# Fitting a minibinder to acylphosphatase-2

An arginine stands just past a short glycine-valine-cysteine loop on acylphosphatase-2, offering a positive charge beside a stretch of backbone. This patch is the site for our 90-residue helical binder. All structures and binding effects here come from computer prediction, not from the lab.

Target: MSALTKASGSLKSVDYEVFGRVQGVCFRMYTEEEARKLGVVGWVKNTSQGTVTGQVQGPEDKVNAMKSWLSKVGSPSSRIDRTKFSNEKEISKLDFSGFSTRY

Starting binder: QKIRIEDEIKEYLKNSSERIKEDFADAASHIEILYNEYKGSSSELSKFLKVAEFHLKKVEERAKDLPDKEKKIVKKSAKLLLRLIKRRLQ

The predicted pose of the binder on its target:
Amino acid sequence: MSALTKASGSLKSVDYEVFGRVQGVCFRMYTEEEARKLGVVGWVKNTSQGTVTGQVQGPEDKVNAMKSWLSKVGSPSSRIDRTKFSNEKEISKLDFSGFSTRY
Amino acid sequence: QKIRIEDEIKEYLKNSSERIKEDFADAASHIEILYNEYKGSSSELSKFLKVAEFHLKKVEERAKDLPDKEKKIVKKSAKLLLRLIKRRLQ
Repeated sequence: MSALTKASGSLKSVDYEVFGRVQGVCFRMYTEEEARKLGVVGWVKNTSQGTVTGQVQGPEDKVNAMKSWLSKVGSPSSRIDRTKFSNEKEISKLDFSGFSTRY
Repeated sequence: QKIRIEDEIKEYLKNSSERIKEDFADAASHIEILYNEYKGSSSELSKFLKVAEFHLKKVEERAKDLPDKEKKIVKKSAKLLLRLIKRRLQ
């Protein structure tokens, strides 16, 4: 299987939760913007526990890029202490039509 | 500062949707953090204003699918928030 056929290749889904100073720093807005740039879909939300959680879906290479952003970059004033990924799996179709903030 | 910018804008937005309230609270909180904590490698105040304006433009963009009444509230609230920020910089 060539790497270039992966442009049309497997879709991945992953859930995430980001810990640190991640609320009150526009994390959700920057997550939406990064997801738009990468072409991934899903959602992002603030939790009552002070974390940011959500799902991201898309081509494997784009999901991996989004995971890196959620772990190492975040919004300009955020401090990411750690990011937990769960339910990572291959999927046959996207469950969302875009990337949205849940309130 | 006796009253946080976030608290001032919250009162103005009290009758708006939760989506608008949260977007503005997020932007105001971020701006106040930058104002109060940040003196580091990028301590230039003009950069701070550009970041603030960028965030407020994004809030307006995220509201573009809302009814005209809500979009007007968002536009007025963004101008108010900017005015409050500039007052703090004096």

The binder's helix 2 lies along the target's G24–C26 loop and that arginine, R28, reaching the target's last residue, Y103. Binder helix 3 faces the target helix carrying M29, Y30, E32 and E33.

Each step changes the reference, the best binder so far. Changes carry forward only when a variant becomes the new reference.

## Step 1: H to F at position 30, L to S at position 34

Is binding lost with these changes?

Prediction: Yes, it declines sharply.

Binder H30 nestles against target V25, C26 and S77, hydrogen bonding to S77, which L34 grazes. Phenylalanine's ring cannot make that bond. The variant has no reliable placement, so the cause stays uncertain.

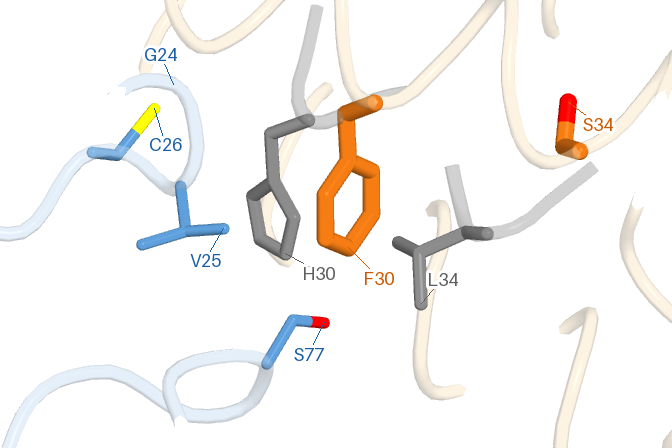
H to F at 30 and L to S at 34, overlaid on the earlier pose near target G24–C26 and S77, with old side chains gray, new ones orange and target residues blue. Dashes in these pictures mark polar contacts in a single prediction; the discussion ignores those that don't recur across predictions.

## Step 2: K to R at position 21, H to T at 55, V to A at 59, I to V at 85

How does this set look for binding?

Prediction: Promising; binding improves.

Binder T55 gives up histidine's packing and its hydrogen bond to target Y30, A59 brushes target M29, and positions 21 and 85 make no lasting contact. Smaller side chains may let helix 2 settle, since it gains contacts with target G24, P76 and S77. All four changes enter the reference.

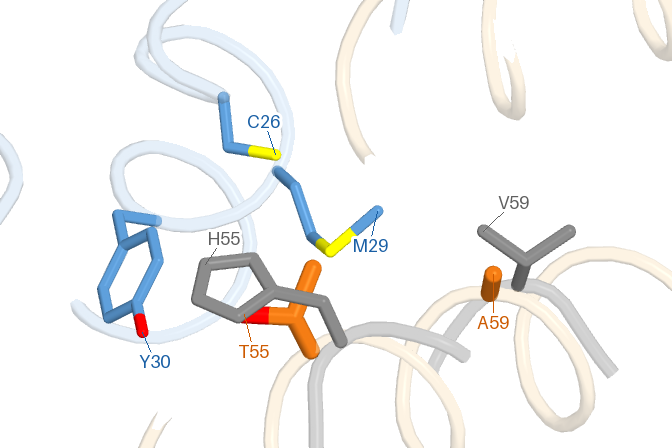
H to T at 55 and V to A at 59, with target C26, M29 and Y30.

## Step 3: I to Q at position 33, K to Y at position 58

Does this variant outperform the reference?

Prediction: No, it underperforms badly.

Binder Q33 trades packing on target R21 and S77 for a hydrogen bond to R21. Binder Y58 hydrogen bonds to target E32 but loses lysine's salt bridge to target E33, an acidic patch that probably prefers a positive partner.

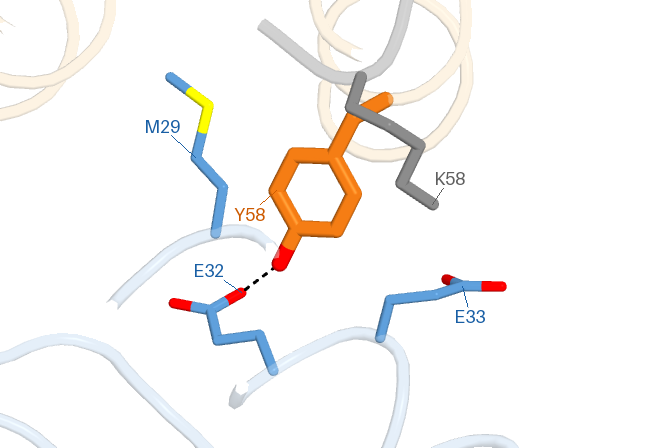
K to Y at 58, with target M29, E32 and E33.

## Step 4: R to D at position 19, H to E at position 30

Is this pair affinity-enhancing, affinity-reducing or neutral?

Prediction: Affinity-reducing.

Binder D19 still rests on target Y103. Binder E30 keeps the hydrogen bond to target S77 but loses P76 and the backbone bond to G24, suggesting a poorer fit between the loops.

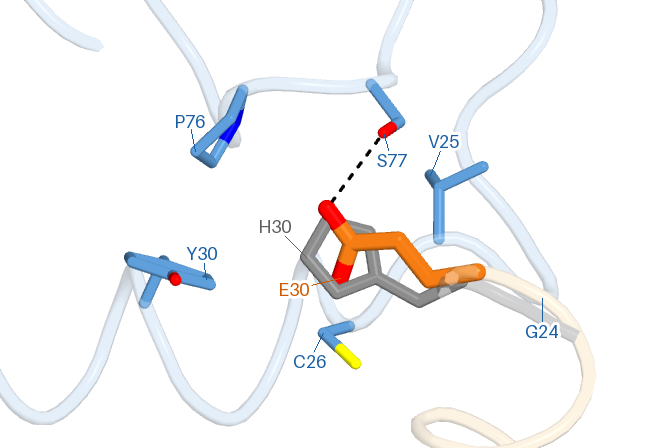
H to E at 30, with target G24–C26, P76 and S77.

## Step 5: E to W at position 22, D to T at 26, A to Y at 59, R to I at 62

Would these changes raise or lower binding?

Prediction: Most likely lower it, by a lot.

No dependable pose emerges. The changes remove salt bridges from binder E22 and D26 to target R28, and from binder R62 to target E32. Extra bulk at 59 might also crowd target M29.

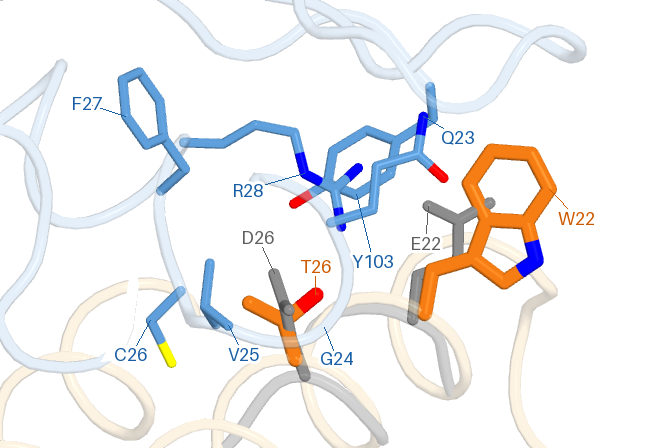
D to T at 26 and E to W at 22, overlaid on the earlier pose near target G24–R28 and Y103.

## Step 6: E to L at position 22, H to V at position 30

What happens to target engagement?

Prediction: Probably much weaker engagement.

Binder L22 still packs on target Y103 but cannot pair with R28. Binder V30 holds target V25 and C26 while losing G24, P76 and S77. Packing alone seems a poor substitute for the polar contacts.

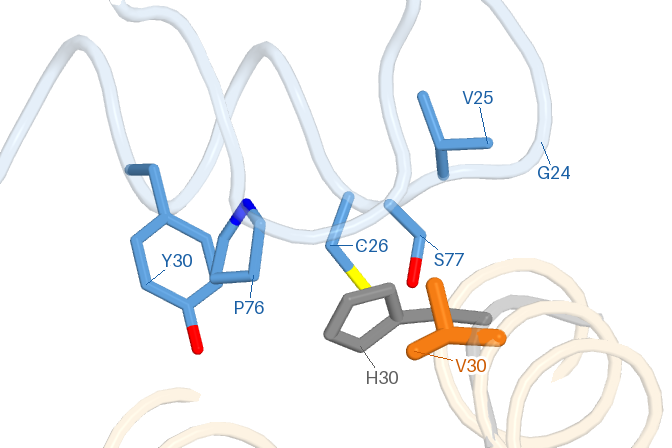
H to V at 30, with target G24–C26, P76 and S77.

## Step 7: R to I at position 19, D to K at position 26

Does binding drop here?

Prediction: Yes, steeply.

Binder R19 lies on target Y103, while D26 bonds to the G24–C26 backbone and pairs with target R28. The variant cannot be placed with confidence, plausibly because lysine brings a like charge to that arginine.

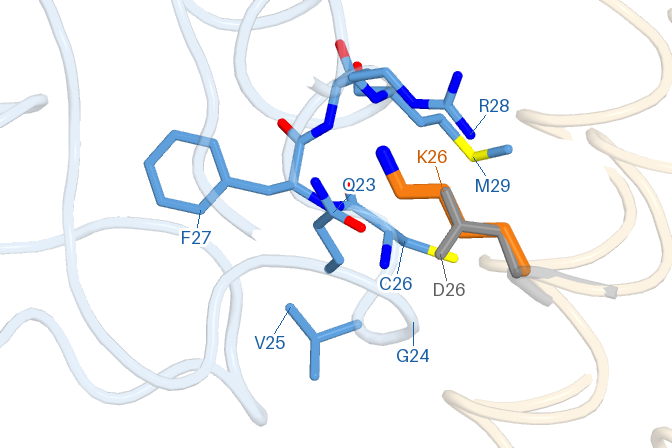
D to K at 26, overlaid on the earlier pose near target G24–R28.

## Step 8: E to Q at position 22, L to I at position 81

What is the outlook for binding?

Prediction: Good; it strengthens.

Binder Q22 turns the salt bridge with target R28 into a hydrogen bond and stays on Y103. Position 81, in helix 4, makes no regular contact, and binder D26 loses some backbone bonds, so the contacts don't explain the gain. This becomes the reference.

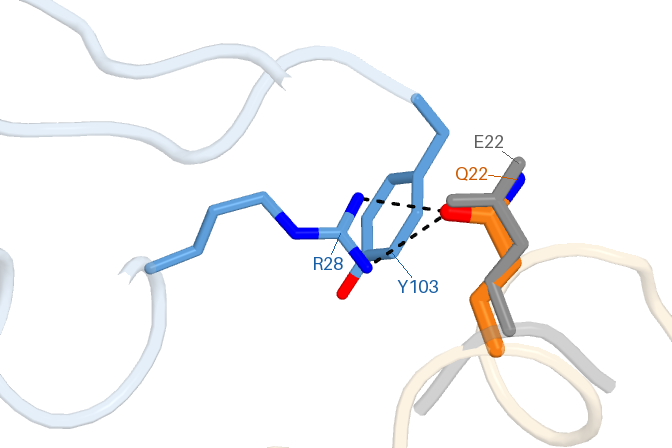
E to Q at 22, with target R28 and Y103.

## Step 9: E to K at position 37, V to A at position 74

Does this variant beat the reference?

Prediction: Yes, it outperforms it.

Binder E37's salt bridge with target R21 disappears, and neither K37 nor A74, in helix 4, holds onto the target. The bridge looks dispensable, though the benefit is unexplained. Both changes join the reference.

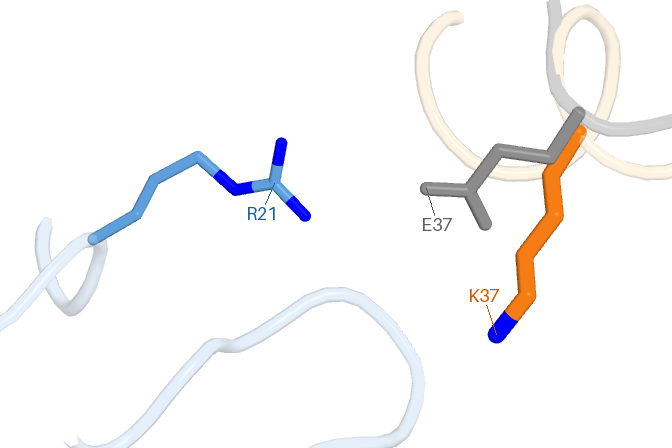
E to K at 37, with target R21.

## Step 10: E to F at position 18, H to F at position 30

Do these changes enhance, reduce or preserve affinity?

Prediction: They reduce it.

Binder F18 turns a glancing contact with target Y103 into packing. Binder F30 keeps histidine's packing partners but loses hydrogen bonds to target V25 and S77, which may outweigh that gain.

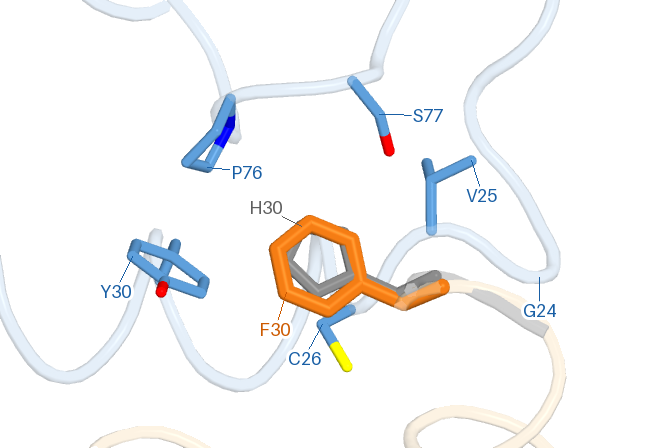
H to F at 30, with target G24–C26, P76 and S77.

## Step 11: Q to N at position 22, R to F at position 62

Should binding rise or fall?

Prediction: It most likely falls far.

The shorter binder N22 no longer bonds to target R28. Binder F62 packs on target M29 and E32 but cannot reproduce arginine's salt bridge to E32 or its hydrogen bonds to T101 and Y103.

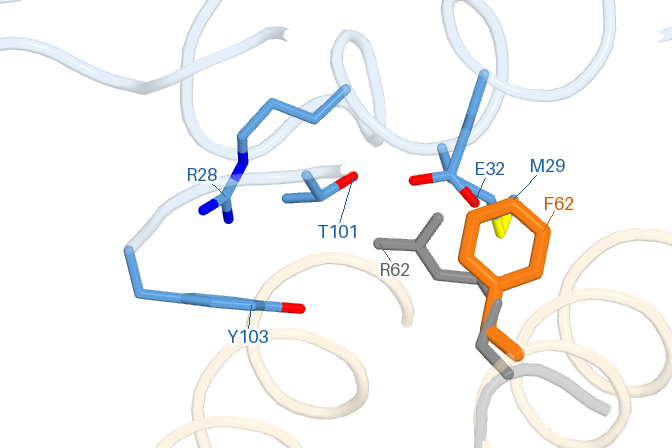
R to F at 62, with target M29, E32, T101 and Y103.

## Step 12: Q to I at position 22, D to E at 26, A to L at 59, R to K at 62

How does engagement respond?

Prediction: It probably weakens greatly.

Binder E26 gains bonds to the target's G24–C26 backbone, and L59 packs on target M29. But I22 loses the bond to target R28, and K62 retains only target Y103. Charge alone may not replace arginine's branched, hydrogen-bonding tip.

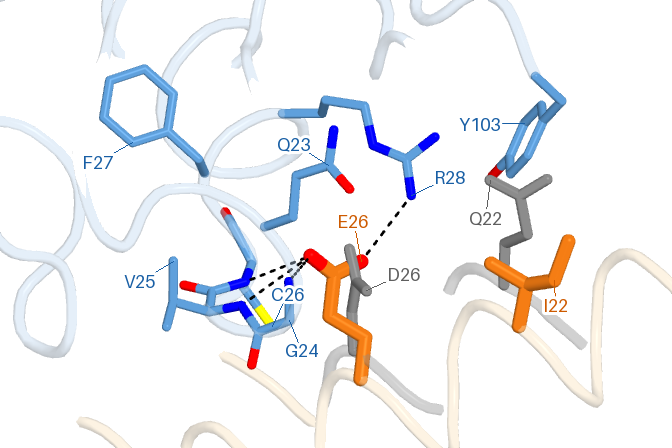
D to E at 26 and Q to I at 22, with target G24–R28 and Y103.

## Step 13: D to E at position 26, L to N at position 34

Is binding lost with this pair?

Prediction: Yes, much of it.

Binder E26 keeps the salt bridge to target R28 and adds loop backbone bonds, while N34 largely surrenders leucine's packing on target P76 and S77. Either the longer acid or the lost packing could be responsible.

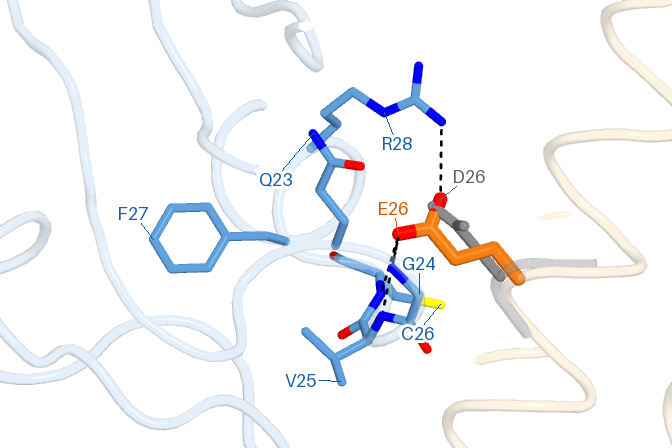
D to E at 26, with target G24–R28.

## Step 14: L to S at position 34, R to L at position 62

How do these look for binding?

Prediction: Poor; binding deteriorates greatly.

Binder S34 lets go of target P76 and S77, and nearby H30 loses its P76 contact and S77 hydrogen bond. Binder L62 keeps only target M29. Both ends of the interface appear to loosen.

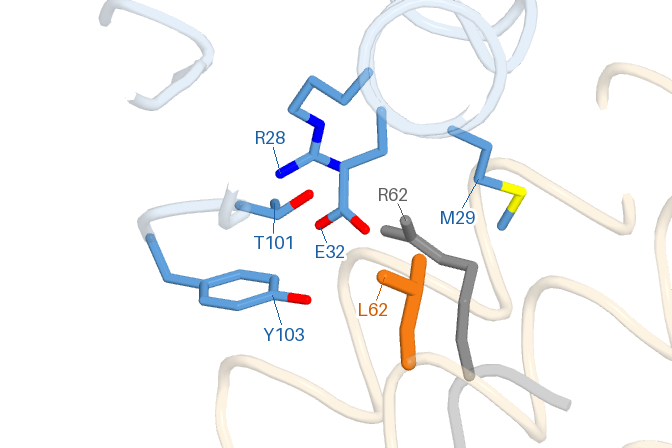
R to L at 62, with target M29, E32, T101 and Y103.

## Step 15: E to K at position 18, A to K at position 59

Is this variant a better binder than the reference?

Prediction: No, it underperforms.

Binder K18 skims target Y103 as glutamate did, and K59 now packs on target M29. The contacts offer no clear reason for the decline.

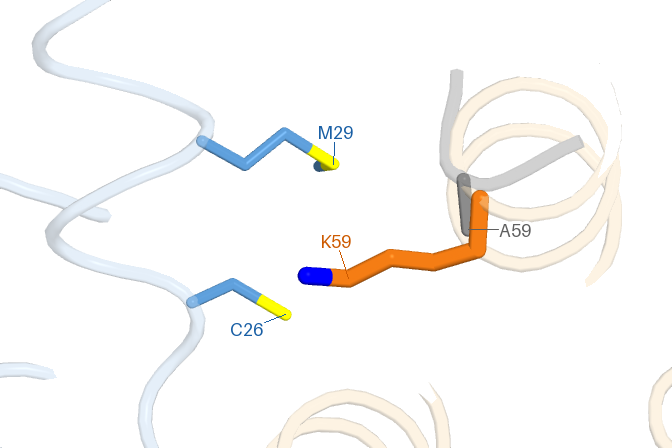
A to K at 59, with target C26 and M29.

## Step 16: S to F at position 29, L to F at position 34

How should we classify the effect on affinity?

Prediction: Strongly affinity-reducing.

Binder F29 packs on target V25 instead of hydrogen bonding to the G24 backbone. Binder F34 keeps target P76 but loses S77. The rings may be too bulky for these loops.

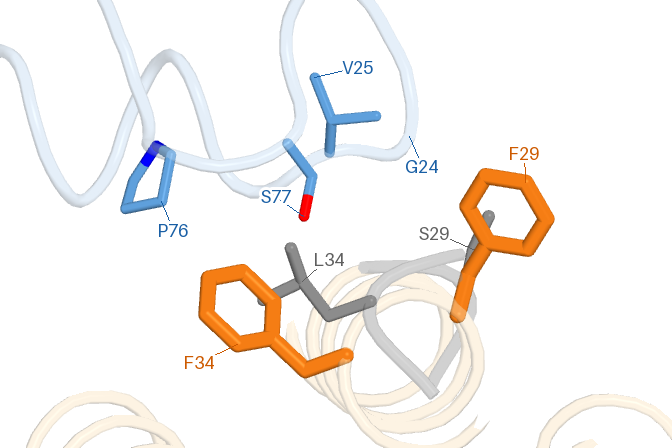
L to F at 34 and S to F at 29, with target G24, V25, P76 and S77.

## Step 17: Q to E at position 22, H to F at position 30

Would this pair raise or lower binding?

Prediction: Lower it, most likely.

Binder E22 restores the salt bridge to target R28, but F30 loses the hydrogen bonds to target G24, V25 and S77. Again, phenylalanine seems to supply histidine's bulk without its polarity.

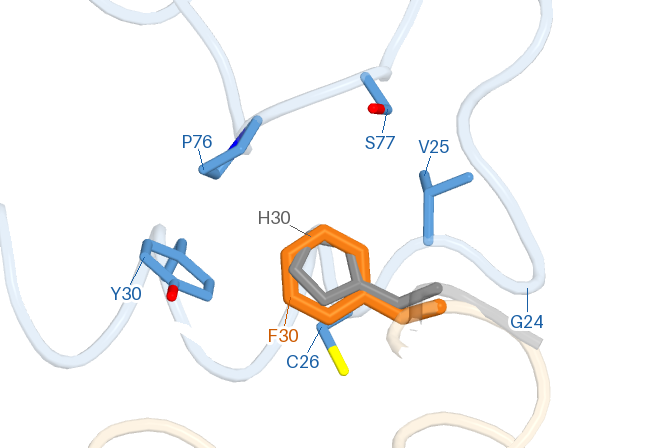
H to F at 30, with target G24–C26, P76 and S77.

## Step 18: D to E at position 23, R to H at position 62

What follows for target engagement?

Prediction: Probably far weaker engagement.

Binder E23 preserves aspartate's contacts with target Y103. Binder H62 hydrogen bonds to target E32 and Y103 but loses the salt bridge, M29 and T101, making position 62 the likelier cause.

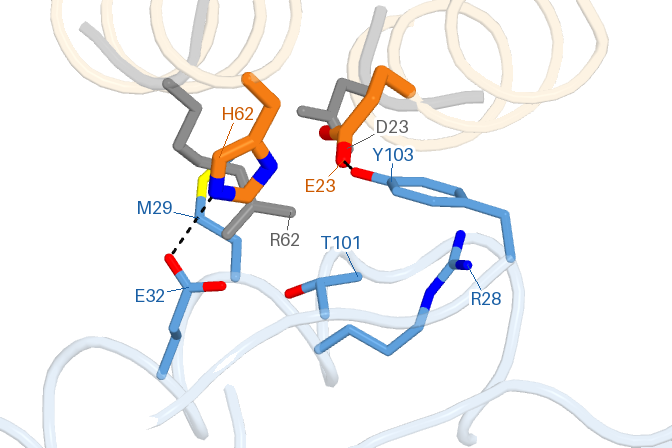
R to H at 62 and D to E at 23, with target M29, E32, T101 and Y103.

## The final design

The best design combines steps 2, 8 and 9. It has a confidently modelled interface and is predicted to bind far better than the start.

Final binder: QKIRIEDEIKEYLKNSSERIRQDFADAASHIEILYNKYKGSSSELSKFLKVAEFTLKKAEERAKDLPDKEKKIAKKSAKLILRLVKRRLQ

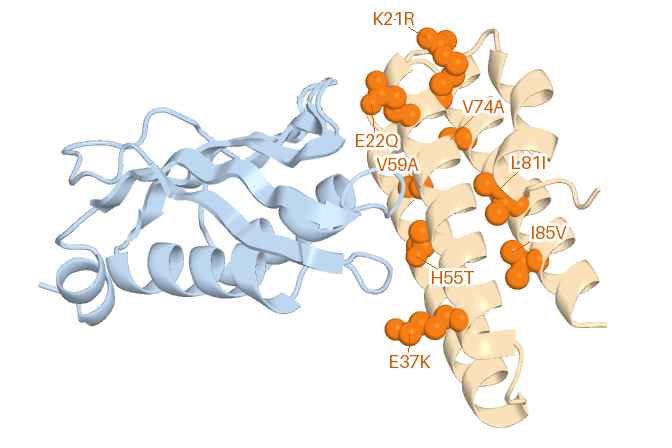
The final complex, with the target pale blue, the binder pale orange and changed side chains as orange spheres.

## What this target wants

Changes always came in groups, so each preference is an inference.

On binder helix 2, the predictions favor aspartate at 26 and glutamine at 22, both facing target R28. Histidine suits 30, packing and hydrogen bonding between the target's V25 and S77 loops. It is flanked by a small, polar serine at 29 on target G24, and by isoleucine at 33 and leucine at 34 on the P76–S77 loop. Binder R19 and D23 cover target Y103.

On helix 3, they favor arginine at 62, linking target M29, E32, T101 and Y103, and lysine at 58, facing target E33. Binder F54 packs on target Y30, and small side chains suit 55 and 59.

The predictions argue against a positive charge at 26, aromatic bulk at 29, polar residues at 34, and replacing H30 or R62, even when the variant gains contacts elsewhere.